# Side-chain swaps in a minibinder for ISxcc1 transposase

Our target is ISxcc1 transposase, from Pseudomonadota.

Target sequence: MKKSRFTESQIVAVLKEGETGVPVADLCRKHGISNATYYQWKSKYSGVQVSELQRLRELEAENAKLKRMYADLALENSAIKDVLNRKS

Starting binder: SLSPEEEKQLRANLKELIEEVAGDEVSDETIDKIVDEVMAEVMAALERHAREGESILEKQVDIYGIVFKRLKKYGVSDENAGIIAMAFVSMLFS

A model of the two together, with the target as the first chain:
Amino acid sequence: MKKSRFTESQIVAVLKEGETGVPVADLCRKHGISNATYYQWKSKYSGVQVSELQRLRELEAENAKLKRMYADLALENSAIKDVLNRKS
Amino acid sequence: SLSPEEEKQLRANLKELIEEVAGDEVSDETIDKIVDEVMAEVMAALERHAREGESILEKQVDIYGIVFKRLKKYGVSDENAGIIAMAFVSMLFS
Repeated sequence: MKKSRFTESQIVAVLKEGETGVPVADLCRKHGISNATYYQWKSKYSGVQVSELQRLRELEAENAKLKRMYADLALENSAIKDVLNRKS
Repeated sequence: SLSPEEEKQLRANLKELIEEVAGDEVSDETIDKIVDEVMAEVMAALERHAREGESILEKQVDIYGIVFKRLKKYGVSDENAGIIAMAFVSMLFS
């Protein structure tokens, strides 16, 4: 990275050009970089890190668990209400 | 799932990524072995994800782990393995 002929502002500019929908192959050809270089830049400047991906996975798993628990409680609540209505 | 053309392009991009980031840590022969092993495992994971309807995050973490683990197996440094794995995830899910 420190041996790159591109400044940080140039790298960000290339990445922003890619966000406009220019095909990656064309973008890389235009700027004289490899696809590998482009995706290294994209991952570095996207702000997504390994710890962030792991944390998001943990949160998604907990959300799914909570949704299952809520569904179980809702069914139990409905069953309890049915019993109470029949006895009254 | 990936078409044969997409798979071929992804394989070429992975090889180039390893060469650029970790080319001084592993030989060309080792790079080819890593690419073969990673691609086989990634393709299997993508097929499983398509059947099971996993979240985009679960897919990203699985693919990251596949790439990172294989690179570490063949002696790539933690730093470079992380760079390659993150770049590959960005490439696959962009």

Nothing here is measured in a lab; every structure and every effect is a computed prediction.

## 1. p.Met91Glu

Let's begin in the binder's fourth helix, where p.Met91Glu trades a greasy side chain for a charged one. The starting design has no reliable placement on the target, so we can't say what Met91 touches. Predicted binding is weaker. The variant's placement is also uncertain, leaving no contacts to explain why, and the start remains our working design.

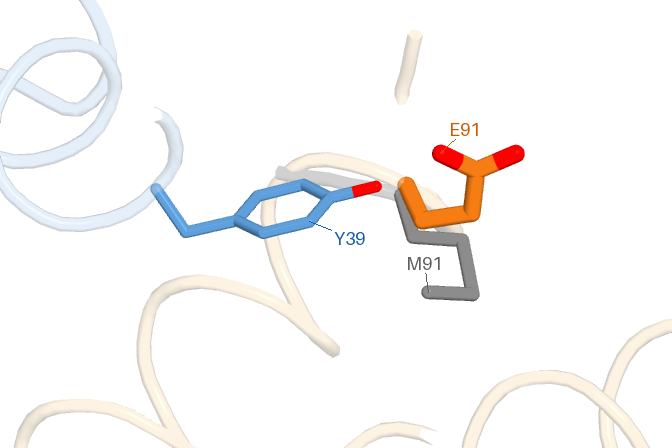
Here is p.Met91Glu near target Tyr39, the old binder overlaid on the new pose, with the old side chain gray, the new one orange and the target blue. Throughout, dashed lines are the polar contacts of just the one model drawn; the description keeps to bonds found in a majority of the models.

## 2. p.Ser55Tyr/p.Met91Val

Next, p.Ser55Tyr/p.Met91Val puts an aromatic ring in a binder loop and a short, branched side chain in helix 4. The old contacts are unknown. Together the swaps are predicted to impair binding. We have no trustworthy pose and can't divide the blame.

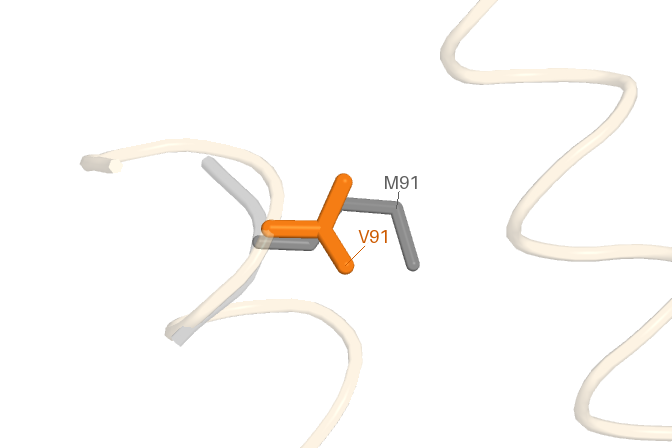
This is p.Met91Val, the old binder overlaid on the new pose, with no target residue close enough to draw.

## 3. p.Met86Leu

With p.Met86Leu, a helix 4 position with unknown partners stays hydrophobic but gains a branch. The swap is predicted to be tolerated. It isn't carried forward, and since the binder remains unplaced, it tells us little about fit.

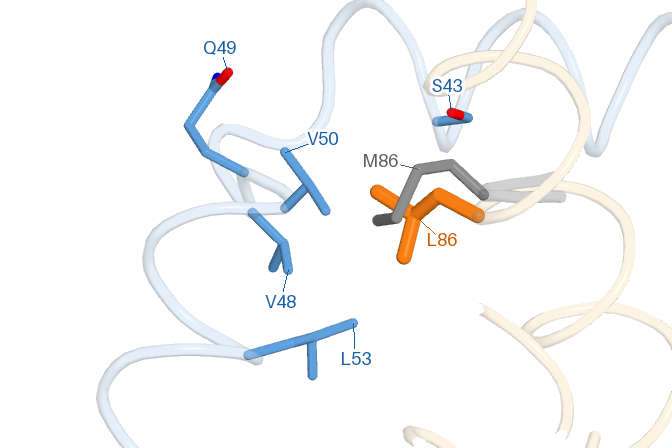
We see p.Met86Leu with target Ser43, Val48, Gln49, Val50 and Leu53.

## 4. p.Leu57Gln

Over in helix 3, p.Leu57Gln replaces a leucine, whose contacts we can't assign, with a polar amide. Predicted binding is essentially unchanged. No dependable interface appears, and we stay with the start.

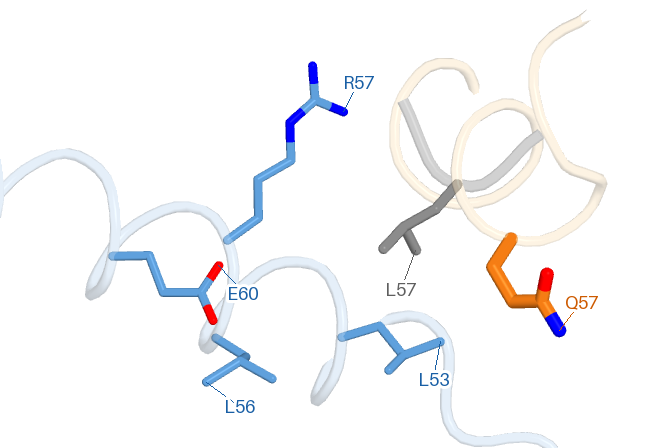
Target Leu53, Leu56, Arg57 and Glu60 accompany p.Leu57Gln.

## 5. p.Ala87Val

What about more bulk in helix 4? The swap p.Ala87Val adds two methyl groups to an alanine with no established partners. It is predicted to be damaging. Valine suits helices less well than alanine, which may matter, though we have no reliable contacts to consult.

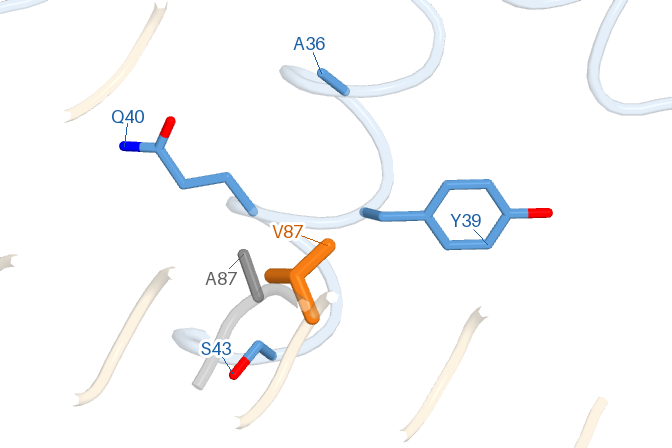
Here p.Ala87Val appears with target Ala36, Tyr39, Gln40 and Ser43.

## 6. p.Met86Leu/p.Met91Glu

Now p.Met86Leu/p.Met91Glu combines two familiar helix 4 swaps, at methionines whose partners remain unknown. Predicted binding is reduced. The pose is again unresolved, but the single swaps point toward Glu91, which is unfavorable alone while Leu86 is neutral.

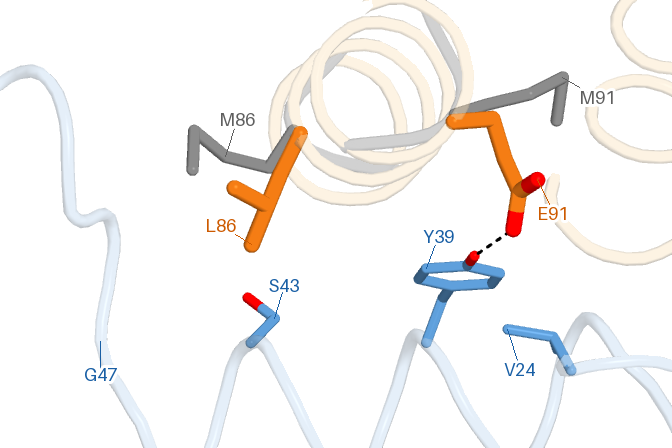
The old binder is overlaid on the new pose to show p.Met86Leu/p.Met91Glu with target Val24, Tyr39, Ser43 and Gly47.

## 7. p.Glu16Asp/p.Ala87Thr

In p.Glu16Asp/p.Ala87Thr, an acid in helix 1 gets shorter and the helix 4 alanine becomes branched. Neither old residue has contacts we can trust. This design is predicted to impair binding. Threonine, like valine, branches next to the backbone and might strain the helix, but the pose is uncertain and Asp16 could also contribute.

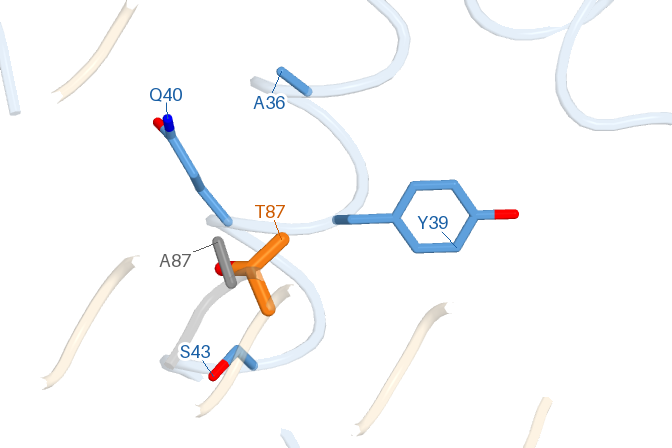
This view shows p.Ala87Thr with target Ala36, Tyr39, Gln40 and Ser43.

## 8. p.Ser90Met

Staying in helix 4, p.Ser90Met exchanges a small polar residue, its partners unknown, for a long, flexible hydrophobic one. Predicted binding is far stronger, and this becomes the working design.

The binder now has a well-defined pose, with Met90 resting against target Tyr39, Lys42 and Ser43. Methionine plausibly fills space beside the tyrosine ring and lysine's hydrocarbon stem that serine can't reach.

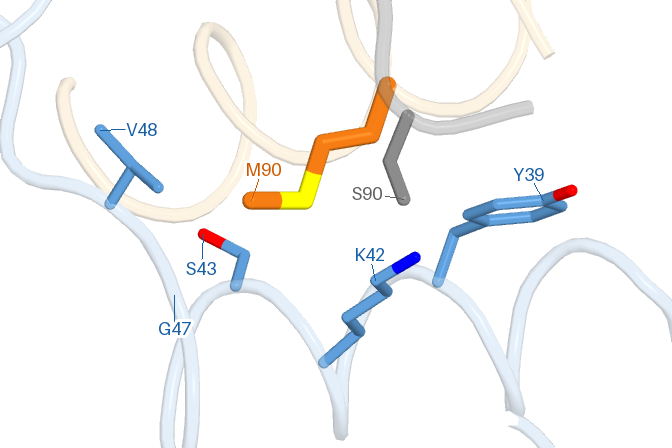
Around p.Ser90Met are target Tyr39, Lys42, Ser43, Gly47 and Val48.

## 9. p.Val61Ala

The swap p.Val61Ala trims a helix 3 valine that sits against target Leu53, Gln54 and Arg57. Predicted binding is sharply reduced.

Ala61 makes no lasting contact. Elsewhere, binder Ser55 loses its hydrogen bond to target Glu60, and binder Glu58 and Met86 lose target Arg57 and Gln49, respectively, although binder Tyr64 picks up target Leu53. Valine's bulk probably helps seat this whole region.

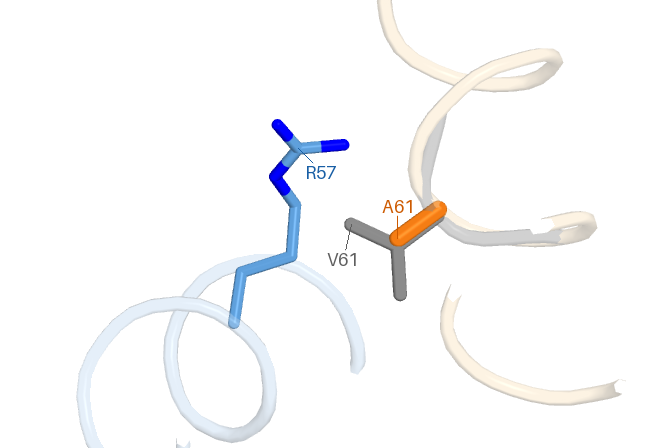
Here is p.Val61Ala with target Arg57, the old binder overlaid on the new pose.

## 10. p.Met91Glu

We meet p.Met91Glu again, now with Met90 present and binder Met91 lying against target Tyr39. It is predicted to be severely damaging. The binder no longer has a credible placement. A carboxylate likely makes a poor substitute for methionine beside an aromatic ring, consistent with design 1.

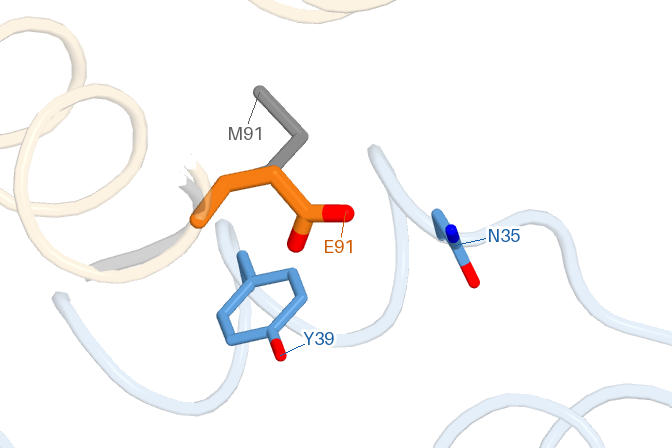
The variant is overlaid on the earlier pose to show p.Met91Glu with target Asn35 and Tyr39.

## 11. p.Val61Glu

Consider p.Val61Glu, which puts an acid where the binder's valine meets target Leu53, Gln54 and Arg57. Predicted binding is weaker.

Glu61 keeps Gln54 and forms a salt bridge with Arg57, but loses Leu53. Apparently the charge pair doesn't repay the lost hydrophobic packing, though retaining some contact may explain why glutamate costs less than alanine.

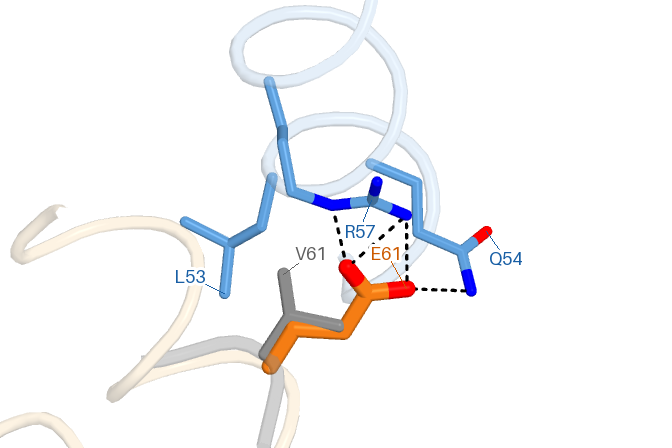
We see p.Val61Glu with target Leu53, Gln54 and Arg57.

## 12. p.Ala87Val/p.Met90Leu

The pair p.Ala87Val/p.Met90Leu alters two helix 4 residues that touch target Tyr39, with Met90 also reaching target Lys42 and Ser43. It is predicted to impair binding greatly. The pose becomes unreliable. Valine may crowd the ring, and leucine may lack methionine's reach. Design 5 casts suspicion on valine, but we can't separate the two here.

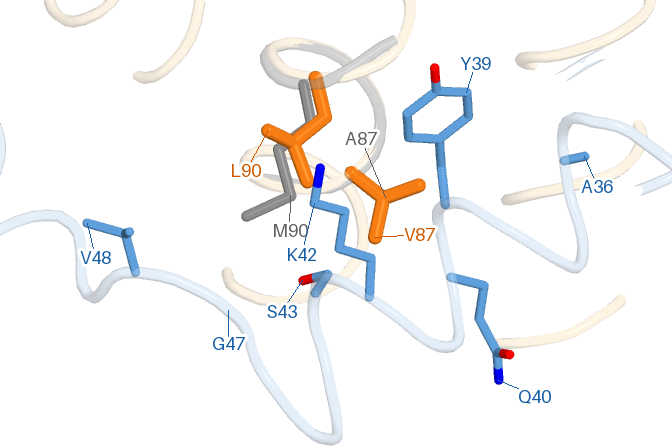
Overlaid on the earlier pose, p.Ala87Val/p.Met90Leu appears with target residues including Ala36, Tyr39, Lys42 and Ser43.

## 13. p.Glu54Ser/p.Ser55Thr

Turn to the loop before helix 3 for p.Glu54Ser/p.Ser55Thr. Binder Glu54 has no persistent target partner, while Ser55 hydrogen-bonds to target Glu60. The pair is predicted to improve binding, and both swaps join Met90 in the working design.

Thr55 keeps the hydrogen bond and adds packing against Glu60; Ser54 has no regular contact. Threonine's extra methyl may help, but so might removing a negative charge from a loop near a target acid, so neither swap gets sole credit.

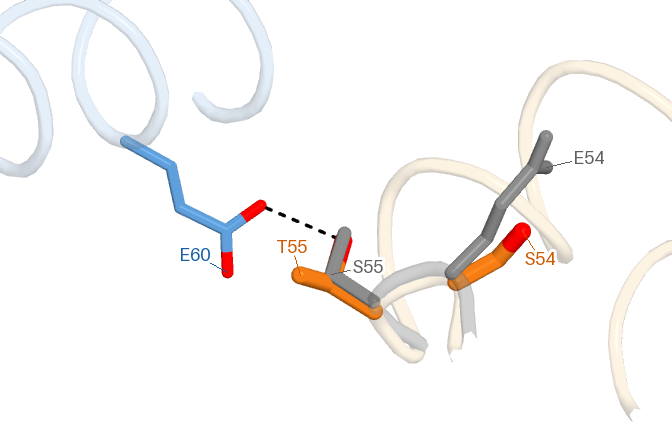
This is p.Glu54Ser/p.Ser55Thr with target Glu60.

## 14. p.Thr55Tyr/p.Met86Phe

Two aromatic rings arrive with p.Thr55Tyr/p.Met86Phe. Binder Thr55 engages target Glu60, and binder Met86 nestles among target Ser43, Val48, Gln49, Val50 and Leu53. Predicted binding is much weaker. No convincing pose remains. Either rigid ring could be too bulky for its site, and we can't tell which matters more.

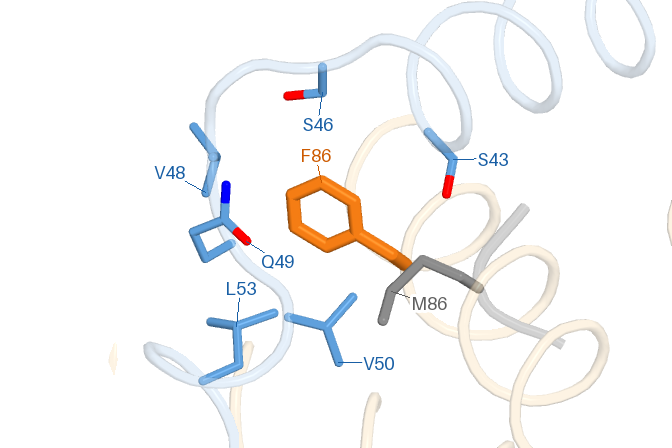
Here p.Met86Phe appears with target Ser43, Ser46, Val48, Gln49, Val50 and Leu53.

## 15. p.Leu57Ile

Back in helix 3, p.Leu57Ile moves the branch on a side chain that leans against target Leu56, Arg57 and Glu60. This is predicted to be tolerated, and the working design keeps leucine. Isoleucine touches the same residues, suggesting that either hydrophobic shape serves.

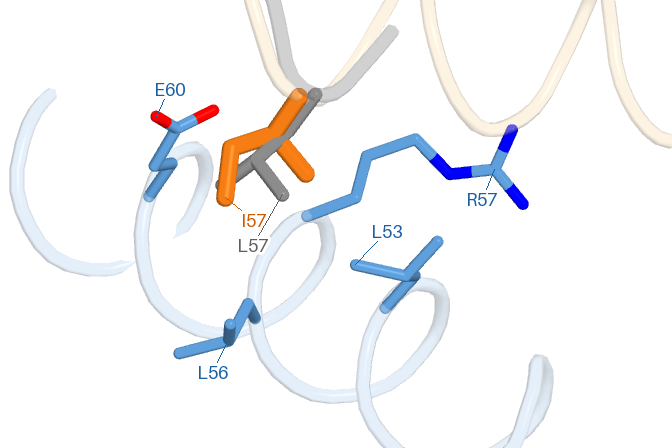
Target Leu53, Leu56, Arg57 and Glu60 are drawn with p.Leu57Ile.

## 16. p.Met86Asn

With p.Met86Asn, a short amide replaces the binder methionine spanning target Ser43, Val48, Gln49, Val50 and Leu53. The swap is predicted to be highly damaging.

Asn86 touches Gln49 and hydrogen-bonds to the backbone of Val50, but the other packing disappears. Binder Thr55 lets go of target Glu60, binder Leu57 trades target Leu56 for Leu53, and binder Tyr64 gains target Ser51. The likely lesson is that a hydrogen bond can't replace broad nonpolar coverage here.

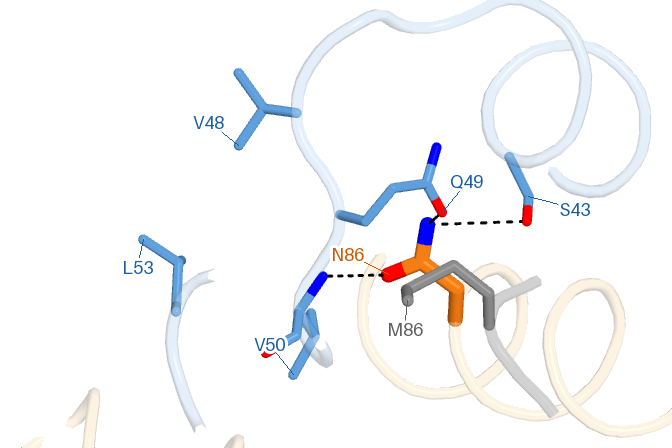
We see p.Met86Asn with target Ser43, Val48, Gln49, Val50 and Leu53.

## 17. p.Leu17Ala/p.Met90Ser

Now take p.Leu17Ala/p.Met90Ser. In helix 1, binder Leu17 contacts target Ala36 and Gln40, while binder Met90 covers target Tyr39, Lys42, Ser43 and, in this working design, Val48. Predicted binding is greatly reduced. The placement turns uncertain. Reversing design 8's swap could be explanation enough, so the cost of shortening Leu17 stays unknown.

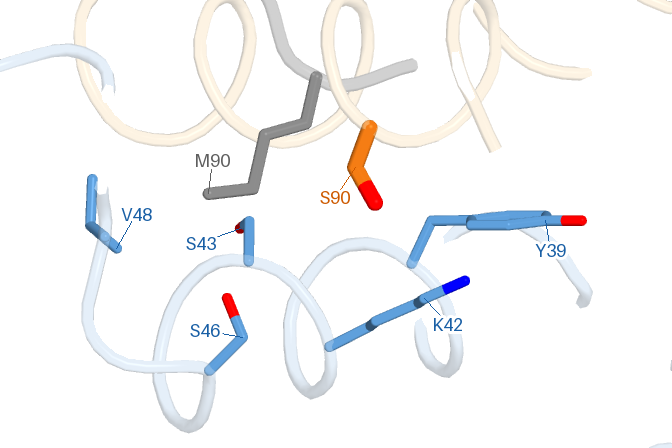
This view shows p.Met90Ser with target Tyr39, Lys42, Ser43, Ser46 and Val48.

## 18. p.Asn80Ser/p.Met86Leu

Both swaps in p.Asn80Ser/p.Met86Leu fall in helix 4. Binder Asn80 has no stable target contact, whereas Met86 touches target Ser43, Val48, Gln49, Val50 and Leu53. Predicted binding is far weaker.

Leu86 retains only Ser43 and Val48, and Ser80 gains no partner. Leucine's shorter reach is a plausible cause, though Ser80 may contribute. Remember that leucine looks neutral in design 3, perhaps because there is no settled interface there to lose.

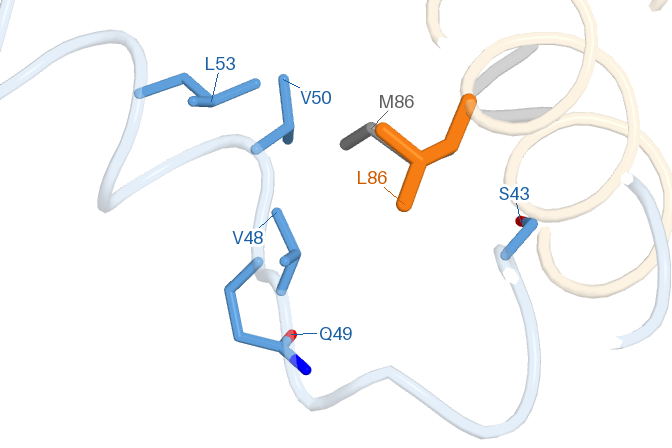
Around p.Met86Leu are target Ser43, Val48, Gln49, Val50 and Leu53.

## 19. p.Leu57Gln/p.Gln60Ala

In helix 3 we have p.Leu57Gln/p.Gln60Ala. Binder Leu57 lies against target Leu56, Arg57 and Glu60, and binder Gln60 just grazes target Leu53. The combination is predicted to impair binding severely.

Yet Gln57 keeps the same neighbors and Ala60 now packs against Leu53, so the contacts don't explain the drop. Partly burying a polar amide might be costly in a way the unplaced design 4 can't reveal, but either swap could be responsible.

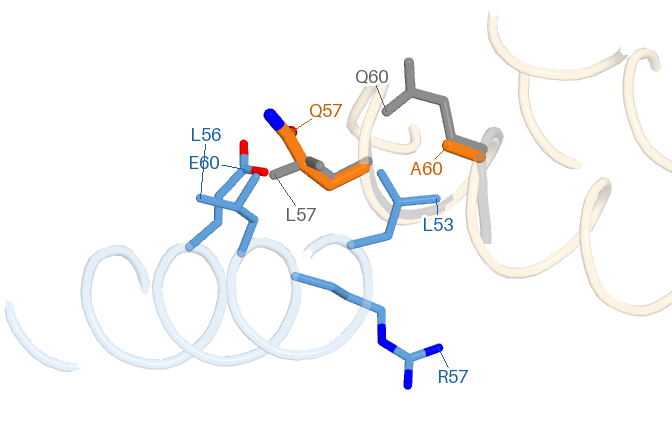
Here is p.Leu57Gln/p.Gln60Ala with target Leu53, Leu56, Arg57 and Glu60.

## What the predictions favor

The best overall is design 13, carrying p.Glu54Ser/p.Ser55Thr/p.Ser90Met, with a confidently modelled interface and far stronger predicted binding than the start.

Its sequence: SLSPEEEKQLRANLKELIEEVAGDEVSDETIDKIVDEVMAEVMAALERHAREGSTILEKQVDIYGIVFKRLKKYGVSDENAGIIAMAFVMMLFS

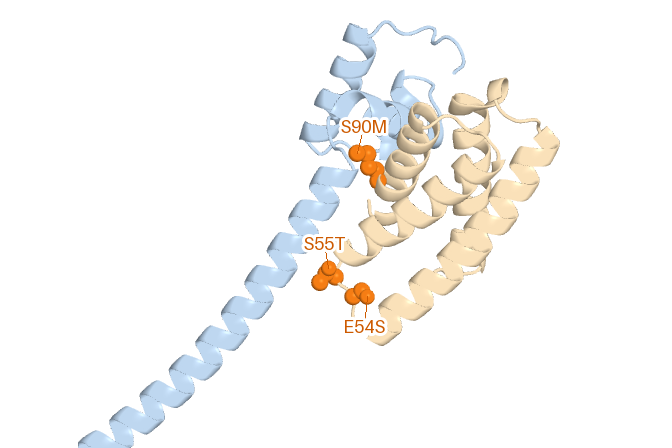
The whole complex shows the target in pale blue and the binder in pale orange, with side chains that differ from the start as orange spheres.

So what does this target want? The predictions favor long, flexible hydrophobic side chains on binder helix 4: Met90 and Met91 against target Tyr39, a small Ala87 beside them, and Met86 reaching across target Val48, Val50 and Leu53.

On helix 3, they favor valine at 61 and leucine or isoleucine at 57, facing the target helix from Leu53 to Glu60. In the preceding binder loop they prefer Ser54 together with Thr55, which hydrogen-bonds to target Glu60. Binder Glu16, Glu20 and Ser94 add hydrogen bonds to target Ser34, Thr37 and Tyr39, respectively, and binder Leu17 adds packing, though no design isolates their value.

They argue against serine at 90, glutamate at 91, alanine or glutamate at 61, and asparagine at 86. Branching at 87 also looks unfavorable, as do aromatic rings at 55 and 86 and leucine at 86 and 90, although that evidence comes mostly from paired swaps. Above all, they favor keeping well-fitted hydrophobic packing over trading it for a salt bridge or a hydrogen bond.